Q: What is the target, and where does this antibody Fv sit on it?
Target sequence: MKIEINKKYCNEKGYFYLPAVWREEFSLQSGQAVQFLVDGENIMISKNQNKPKKRIIGKRGMLTIPHHIRMKLNHKLYRIFILQMEEKILLTPIL
Starting antibody: VH: EVQLVESGGGLIQPGGSLRLSCAASGLTISDYAMSWVRQAPGKGLEWVSVLRVSGRTFYAGSVKGRFTISRDNSKNTLYLQMNSLRAEDTAVYYCARESSYYDEVVWGQGTTVTVSS VL: DIQMTQSPSSLSASVGDRVTITCRASQSINVALNWYQQKPGKAPKLLIYAANKLQSGVPSRFSGSGSGTDFTLTISSLQPEDFATYYCQQYNSPKLYTFGPGTKVDIK

Folding the sequences together gives this model.
């Protein structure tokens, strides 16, 4: 089940803020690491397990998308979905 | 083919304990969030508990402190340990594999628990 | 907790009728709403997800609408196999799901 949040990801900026309620729910406080999976035009973000390509969540929940992923993306704006049961964040392009 | 089969229901006295099982086939249970949902006779559906992929657990207020959701990955089986049973716990209990990014929700057929008052 | 209500609690209708069932949430749930169909002795079947998206294999006579607090399930032309109880279910809460109390549809 997907929950869309009221924020968009702009690929020209390369970051977005994860709302506090979802940071708390997923144990993704500042200093926690996330990993990325590219699936077609989508980006899946989850708590880092055993992946070397990671990013650290910044102050106020800032999530920075790695440059090599941004280079693969064909769209300017992305919707941000919460996959509550999987404890993941999904970015999907706005067409 | 994905299937969920519940078992372990029966007749029990108030204050008693039961453990429900949900055997999964055609899926690896640890890859999904798993839920228990119950339905009292002639009543609606009530969410009971969820075990997320991370291993985090959540409970409805009516069962918190009395029920425990768990899984055994080697047996590919979900459990619901029900303690301090009450008459209002009488219901059909369904297990469900929650929907994911790739996969739709799957329901079991249910197992009946009767707590005689 | 997010409370869910449904209206009506029951109805009777003829084959071919247009049937409308409503669901209300106690606070905004955006579009985080499922509709389930349940027949006696059977597990619930998902019909509609995200308020208005038709689940695979569900007949096109079923449709959903609404956002925020007010939602509608519509059956455009009632069939004999549509005798069932219909439940809405919210999934907007971080920790808790809630179901509506159900709407029983009888075919006359």
């Amino acid at each position: 089940m997907k929950i869309e949040i009221n924020k968009k990801y702009c690929n020209e900026k390369g970051y977005f803020y994860l709302p506090a309620v979802w940071r708390e729910e997923f144990s993704l406080q500042s200093g926690q690491a996330v990993q990325f999976l590219v699936d077609g035009e989508n980006i899946m973000i989850s708590k880092n397990q055993n992946k070397p390509k990671k990013r650290i969540i910044g102050k106020r929940g800032m999530l920075t998308i790695p440059h090599h992923i941004r280079m693969k993306l064909n769209h300017k704006l992305y919707r941000i979905f919460i996959l509550q049961m999987e404890e993941k964040i999904l970015l999907t392009p706005i067409l | 083919e994905v299937q969920l089969v519940e078992s372990g229901g029966g007749l029990i006295q108030p204050g008693g304990s039961l453990r429900l099982s949900c055997a999964a086939s055609g899926l690896t249970i640890s890859d999904y969030a798993m839920s228990w949902v119950r339905q009292a006779p002639g009543k609606g559906l009530e969410w009971v508990s969820v075990l997320r992929v991370s291993g985090r657990t959540f409970y409805a207020g009516s069962v918190k402190g009395r029920f425990t959701i768990s899984r055994d990955n080697s047996k590919n089986t979900l459990y619901l340990q029900m303690n301090s049973l009450r008459a209002e716990d009488t219901a059909v209990y369904y297990c469900a594999r929650e929907s994911s990014y790739y996969d739709e929700v799957v329901w079991g057929q249910g197992t009946t628990v009767t707590v005689s008052s | 907790d997010i409370q869910m209500t449904q209206s009506p609690s029951s109805l009777s209708a003829s084959v071919g009728d247009r049937v409308t069932i409503t669901c209300r949430a106690s606070q905004s749930i955006n579009v985080a709403l499922n509709w389930y169909q349940q027949k006696p002795g059977k597990a619930p079947k998902l019909l509609i997800y995200a308020a208005n998206k038709l689940q695979s294999g569900v007949p096109s006579r079923f449709s959903g609408s609404g956002s925020g607090t007010d939602f509608t399930l519509t059956i455009s032309s009632l069939q004999p196999e549509d005798f069932a109880t219909y439940y809405c279910q919210q999934y907007n809460s971080p920790k808790l799901y809630t179901f509506g109390p159900g709407t029983k549809v009888d075919i006359k």

A: The target is a SpoVT-AbrB domain-containing protein from Fictibacillus, possibly just one domain of it. The site combines its N-terminus, a helix bearing Glu25, several strand residues and the stretch from Gln84 to Glu87. Numbering is sequential along each chain, without an antibody numbering scheme. All structures and effects on binding described here are computed predictions, not laboratory measurements.

Q: Each design builds on the parent, the best sequence so far. What does heavy-chain Glu98Ser do?

A: It brings a large predicted loss. Glu98, in CDR-H3, rests against target Met85. Serine may be too short to reach, but this design cannot be placed reliably on the target, so its contacts are unknown.

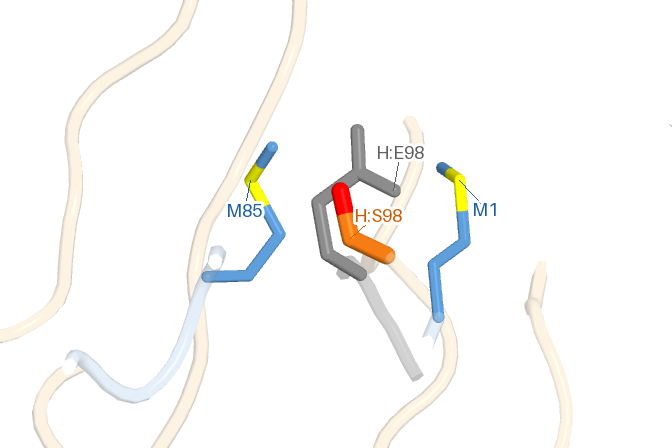
Heavy-chain Glu98Ser, with the old side chain in gray, the new one in orange, and target Met1 and Met85 in blue. Only one of the repeated predictions is pictured each time, with dashes for its possible hydrogen bonds; the text counts only contacts that most of the models share.

Q: What about light-chain Lys95Arg?

A: It is predicted to be harmless, ranking about level with the parent, and is not kept. In CDR-L3, lysine grazes target Gln84, whereas arginine lies against target Glu25 and forms a salt bridge. The contacts do not explain why that earns nothing.

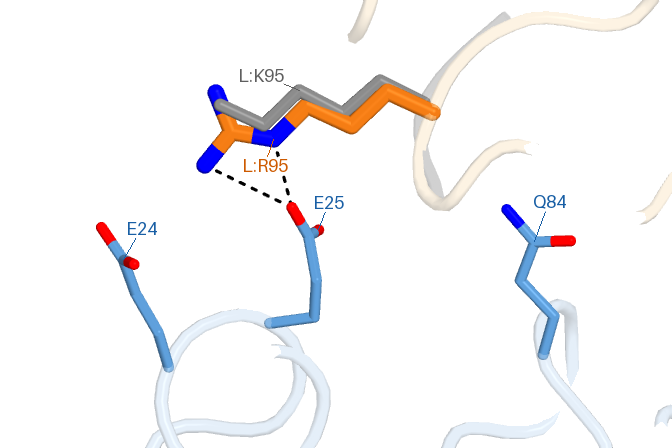
Light-chain Lys95Arg with target Glu24, Glu25 and Gln84.

Q: How does heavy-chain Ser100Gly fare?

A: It scores below the parent. This CDR-H3 serine sits against target Glu86, which glycine hardly reaches. Removing the side chain probably costs packing and may loosen the loop.

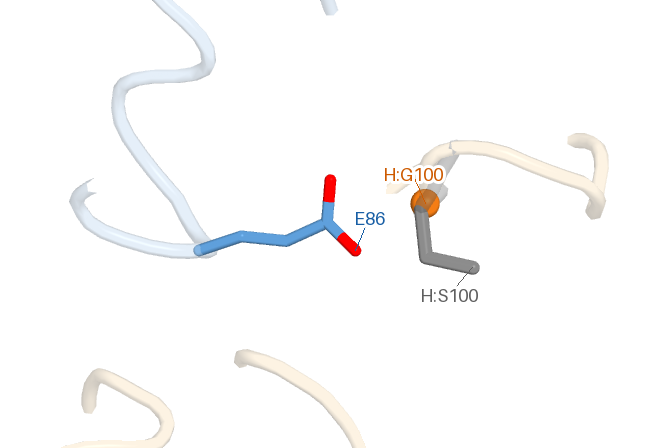
Heavy-chain Ser100Gly with target Glu86.

Q: And heavy-chain Ser54Glu?

A: The replacement is predicted to be tolerated, without displacing the parent. In CDR-H2, serine's hydrogen bond to target Glu87 gives way to packing there and a hydrogen bond to target Gln49. Heavy-chain Val53 and Ser99 add contacts with target Glu86 and Met1, respectively, yet the changes apparently balance out.

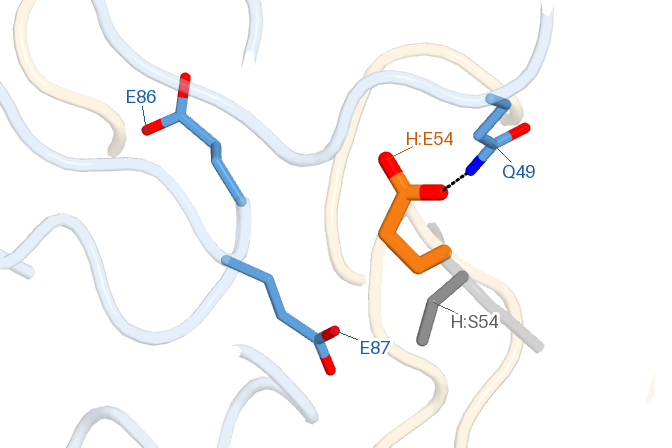
Heavy-chain Ser54Glu with target Gln49, Glu86 and Glu87.

Q: What happens with heavy-chain Tyr101Arg?

A: The design ranks worse. This CDR-H3 tyrosine covers target Met44 and Leu90, hydrogen-bonds to target Asn42, and bonds through its backbone to target Glu86. Arginine yields no dependable model of the complex; its charge may suit that hydrophobic patch poorly.

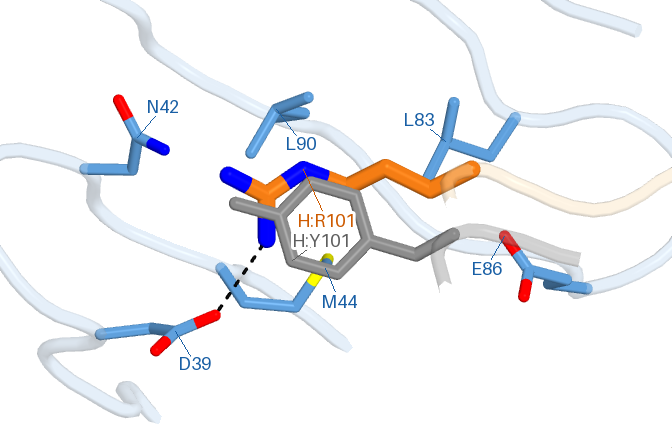
Heavy-chain Tyr101Arg with target Asn42, Met44, Glu86 and Leu90.

Q: What does light-chain Tyr91Trp do?

A: It is predicted to be very damaging. The CDR-L3 tyrosine nestles against target Met1 and Ile3. Tryptophan's larger ring may not fit there, though the resulting complex is too uncertain to confirm it.

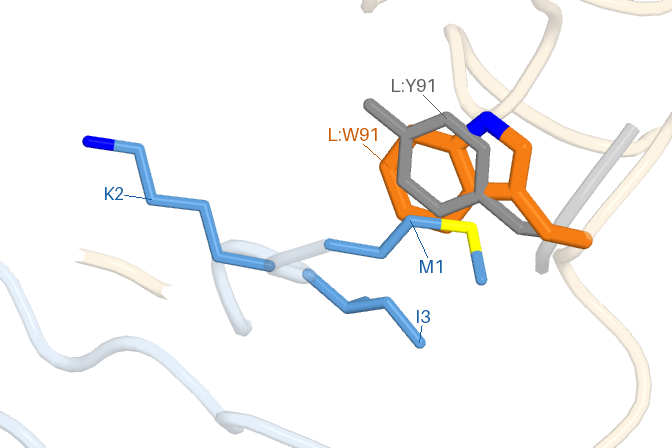
Light-chain Tyr91Trp with target Met1, Lys2 and Ile3.

Q: How about heavy-chain Tyr101Lys?

A: It scores far below the parent. No trustworthy arrangement emerges to replace tyrosine's contacts with target Asn42, Met44 and Leu90. As with arginine, a flexible, charged chain seems a poor substitute on a largely nonpolar surface.

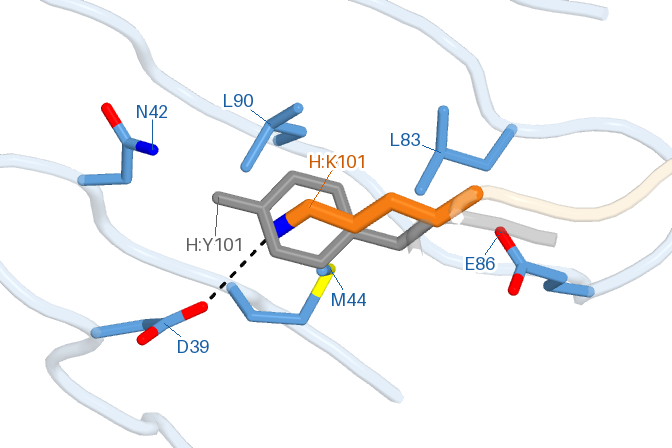
Heavy-chain Tyr101Lys with target Asn42, Met44, Glu86 and Leu90.

Q: And heavy-chain Arg56Leu?

A: That gives a predicted loss. Arg56, in CDR-H2, donates a hydrogen bond to the backbone of target Glu25. Leucine's side chain offers this acidic region neither a donor nor a positive charge, a plausible cause, although its placement is unresolved.

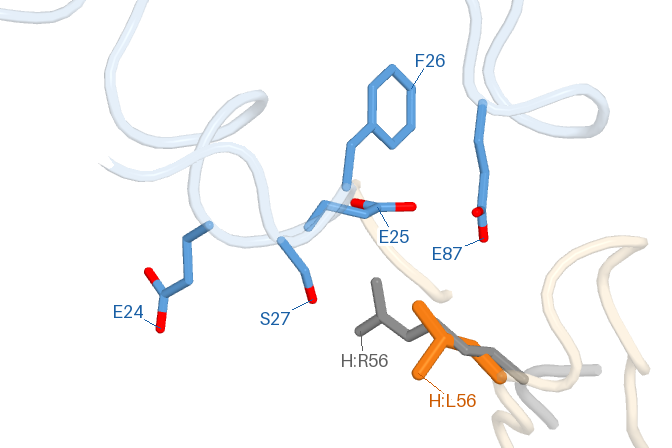
Heavy-chain Arg56Leu with target Glu24, Glu25, Phe26 and Glu87.

Q: What comes of heavy-chain Arg52Asn?

A: It ranks far worse. This CDR-H2 arginine forms salt bridges with target Glu25 and Glu87 and leans on target Gln84. The new design has no reliable binding geometry, and short, neutral asparagine presumably cannot span the two acids.

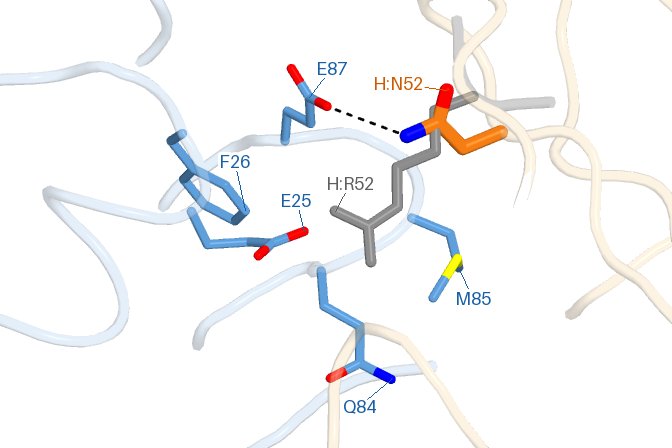
Heavy-chain Arg52Asn with target Glu25, Gln84 and Glu87.

Q: What about light-chain Asn92Gln?

A: The ranking hardly moves, and the parent stays. In CDR-L3, asparagine only brushes target Ile3, and glutamine only brushes target Ile3 and Trp22. Neither amide appears to contribute much.

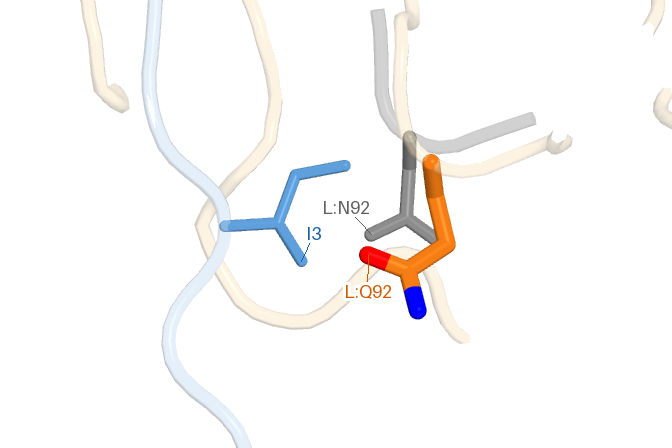
Light-chain Asn92Gln with target Ile3.

Q: How does light-chain Tyr97Phe compare?

A: It scores about level with the parent and is not adopted. The CDR-L3 tyrosine touches target Met1 and Met85, while phenylalanine retains only Met85. The hydroxyl therefore looks dispensable.

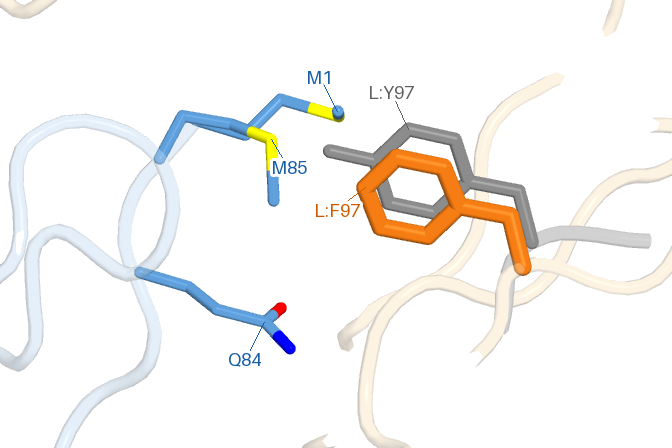
Light-chain Tyr97Phe with target Met1, Gln84 and Met85.

Q: And heavy-chain Ala33Gly?

A: This is a predicted gain, and the design becomes the parent. Alanine in CDR-H1 presses on target Met85, which glycine scarcely contacts. Heavy-chain Val50 and Val53 now close against that methionine, and Val53 makes a backbone-to-backbone hydrogen bond with it. Removing the methyl group may let the target loop settle against CDR-H2.

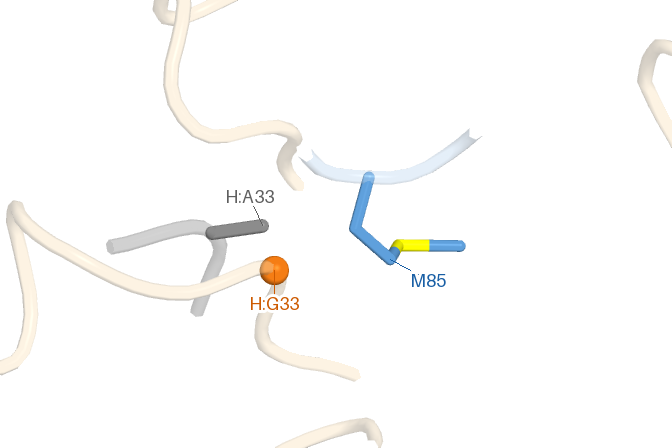
Heavy-chain Ala33Gly with target Met85.

Q: What does heavy-chain Tyr101Ile do?

A: It is predicted to be tolerated, with no clear gain, so tyrosine stays. In this parent, tyrosine lies on target Leu83 and Leu90. Isoleucine keeps that packing but drops the hydrogen bonds to target Asn42 and Glu86. Alongside arginine and lysine, this suggests that hydrophobic character matters more here than those bonds.

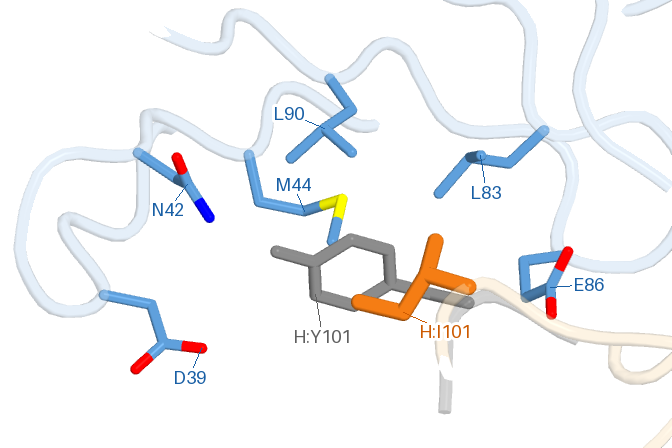
Heavy-chain Tyr101Ile with target Asn42, Leu83, Glu86 and Leu90.

Q: How about heavy-chain Asp103Asn?

A: It ranks far better and is carried forward. The CDR-H3 aspartate has no consistent target contact, whereas asparagine lies against target Met1 and Lys2 and hydrogen-bonds to the Lys2 backbone. Its amide can donate a hydrogen bond where a carboxylate cannot, which probably matters here.

The neighbours adjust too. Heavy-chain Glu98 and Ser100 gain hydrogen bonds to the backbone of target Met1 and Lys2, respectively. Heavy-chain Ser99 and light-chain Tyr97 lose contacts with target Met1, and heavy-chain Tyr102 loses its bond to target Asp39.

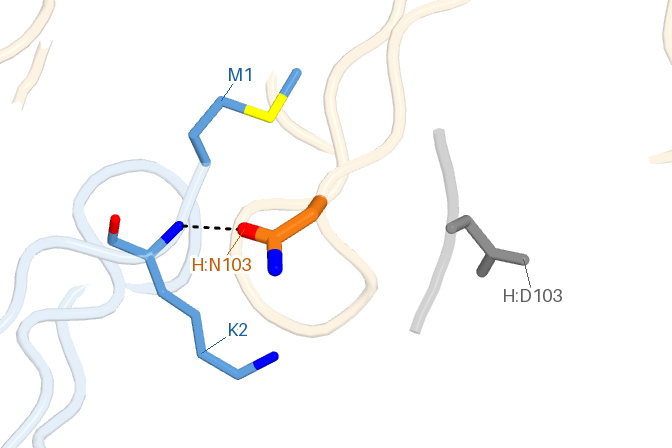
Heavy-chain Asp103Asn with target Met1 and Lys2, the old binder superimposed on the new pose.

Q: What happens with light-chain Pro94Tyr?

A: There is no appreciable predicted change, and proline remains. Both residues lie along target Val21, Trp22 and Glu25, though tyrosine lacks the hydrogen bond from proline's backbone to target Gln84. This CDR-L3 position seems to accept extra bulk without rewarding it.

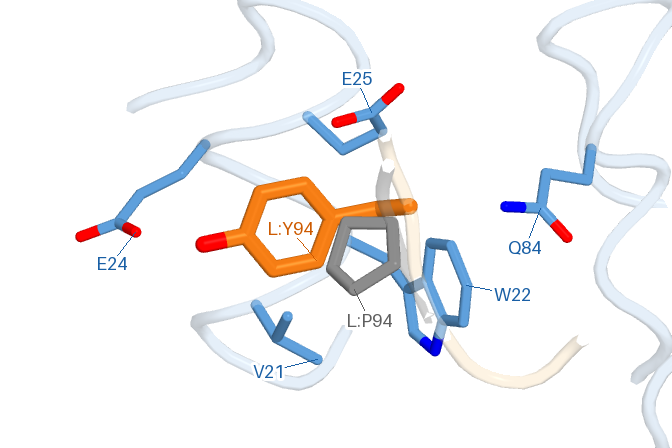
Light-chain Pro94Tyr with target Val21, Trp22, Glu25 and Gln84.

Q: And heavy-chain Asn103Trp?

A: It is predicted to be harmful. Tryptophan still touches target Met1 and Lys2, but the hydrogen bonds from heavy-chain positions 103 and 100 to the Lys2 backbone disappear. Other contacts come and go, including a new bond from heavy-chain Ser100 to target Glu86. Bulk apparently cannot replace a well-placed amide.

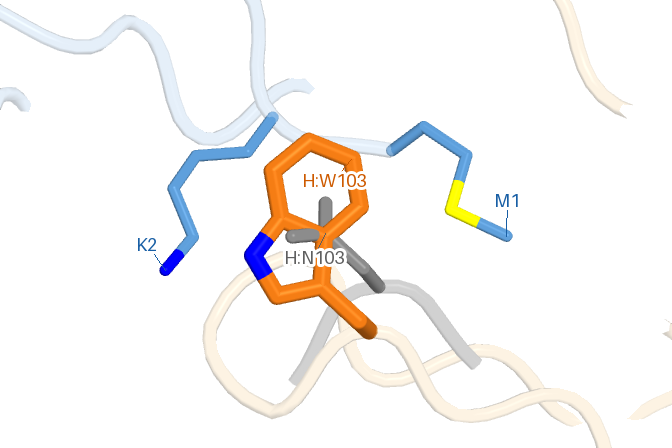
Heavy-chain Asn103Trp with target Met1 and Lys2.

Q: What does light-chain Lys95Arg do on this parent?

A: It scores above the parent and is kept. Lysine only skims target Glu25 and Gln84. Arginine rests on Glu25, forms a salt bridge with it, and bonds through its own backbone to Gln84. The salt bridge also appears in the earlier, neutral design, so the benefit may depend on the added backbone bond or on a fit altered by the heavy-chain replacements.

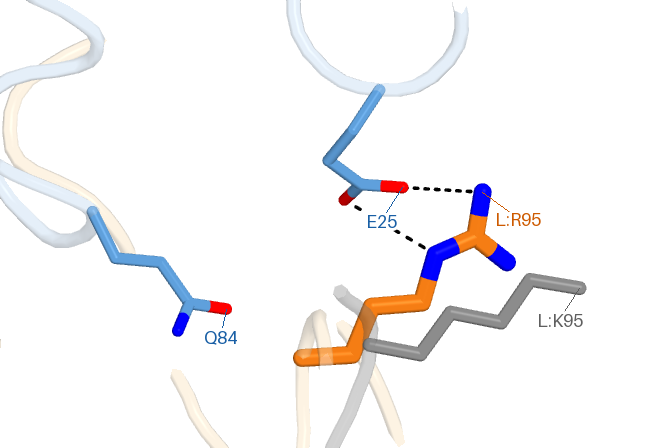
Light-chain Lys95Arg with target Glu25 and Gln84.

Q: How does heavy-chain Asn103Asp fare?

A: The reversal ranks worse. Aspartate gives up asparagine's contacts with target Met1 and Lys2. Heavy-chain Arg52, Arg56 and Glu98 also lose polar links to target Gln84, Glu25 and Met1, respectively. Gains elsewhere, such as heavy-chain Tyr102 bonding again to target Asp39, seem not to compensate, supporting a role for the amide.

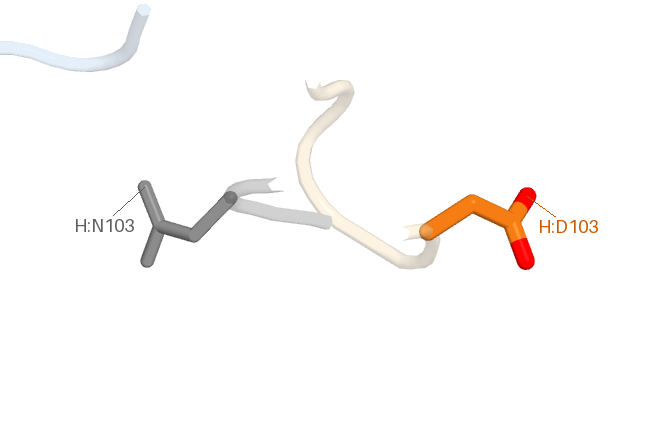
Heavy-chain Asn103Asp, the old binder superimposed on the new pose, with no target residue near enough to draw.

Q: Which design is best overall?

A: The one combining heavy-chain Ala33Gly and Asp103Asn with light-chain Lys95Arg. It ranks far better than the start, and its interface is predicted with confidence.
Final antibody: VH: EVQLVESGGGLIQPGGSLRLSCAASGLTISDYGMSWVRQAPGKGLEWVSVLRVSGRTFYAGSVKGRFTISRDNSKNTLYLQMNSLRAEDTAVYYCARESSYYNEVVWGQGTTVTVSS VL: DIQMTQSPSSLSASVGDRVTITCRASQSINVALNWYQQKPGKAPKLLIYAANKLQSGVPSRFSGSGSGTDFTLTISSLQPEDFATYYCQQYNSPRLYTFGPGTKVDIK

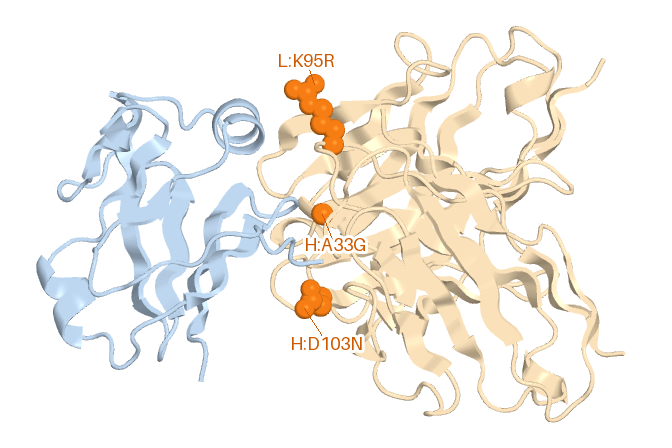
The whole final complex, with the target pale blue, the binder pale orange, and side chains that differ from the start as orange spheres.

Q: What does this target want from a binder?

A: The predictions favor hydrogen bonds to the target's N-terminal backbone, with asparagine at heavy-chain 103 supported by heavy-chain Glu98 and Ser100, and light-chain Tyr91 against target Met1 and Ile3. For target Glu25 and Glu87, they favor arginines at heavy-chain 52 and 56 and, depending on context, light-chain 95. Glycine at heavy-chain 33 appears to leave room for target Met85, while tyrosine or isoleucine at heavy-chain 101 covers target Leu83 and Leu90.

In the heavy chain, they disfavor positive charge at 101, aspartate or tryptophan at 103, shortening 98 or 100, and giving up the CDR-H2 arginines. In the light chain, they accept the replacements tried at 92, 94 and 97 but weigh strongly against tryptophan at 91.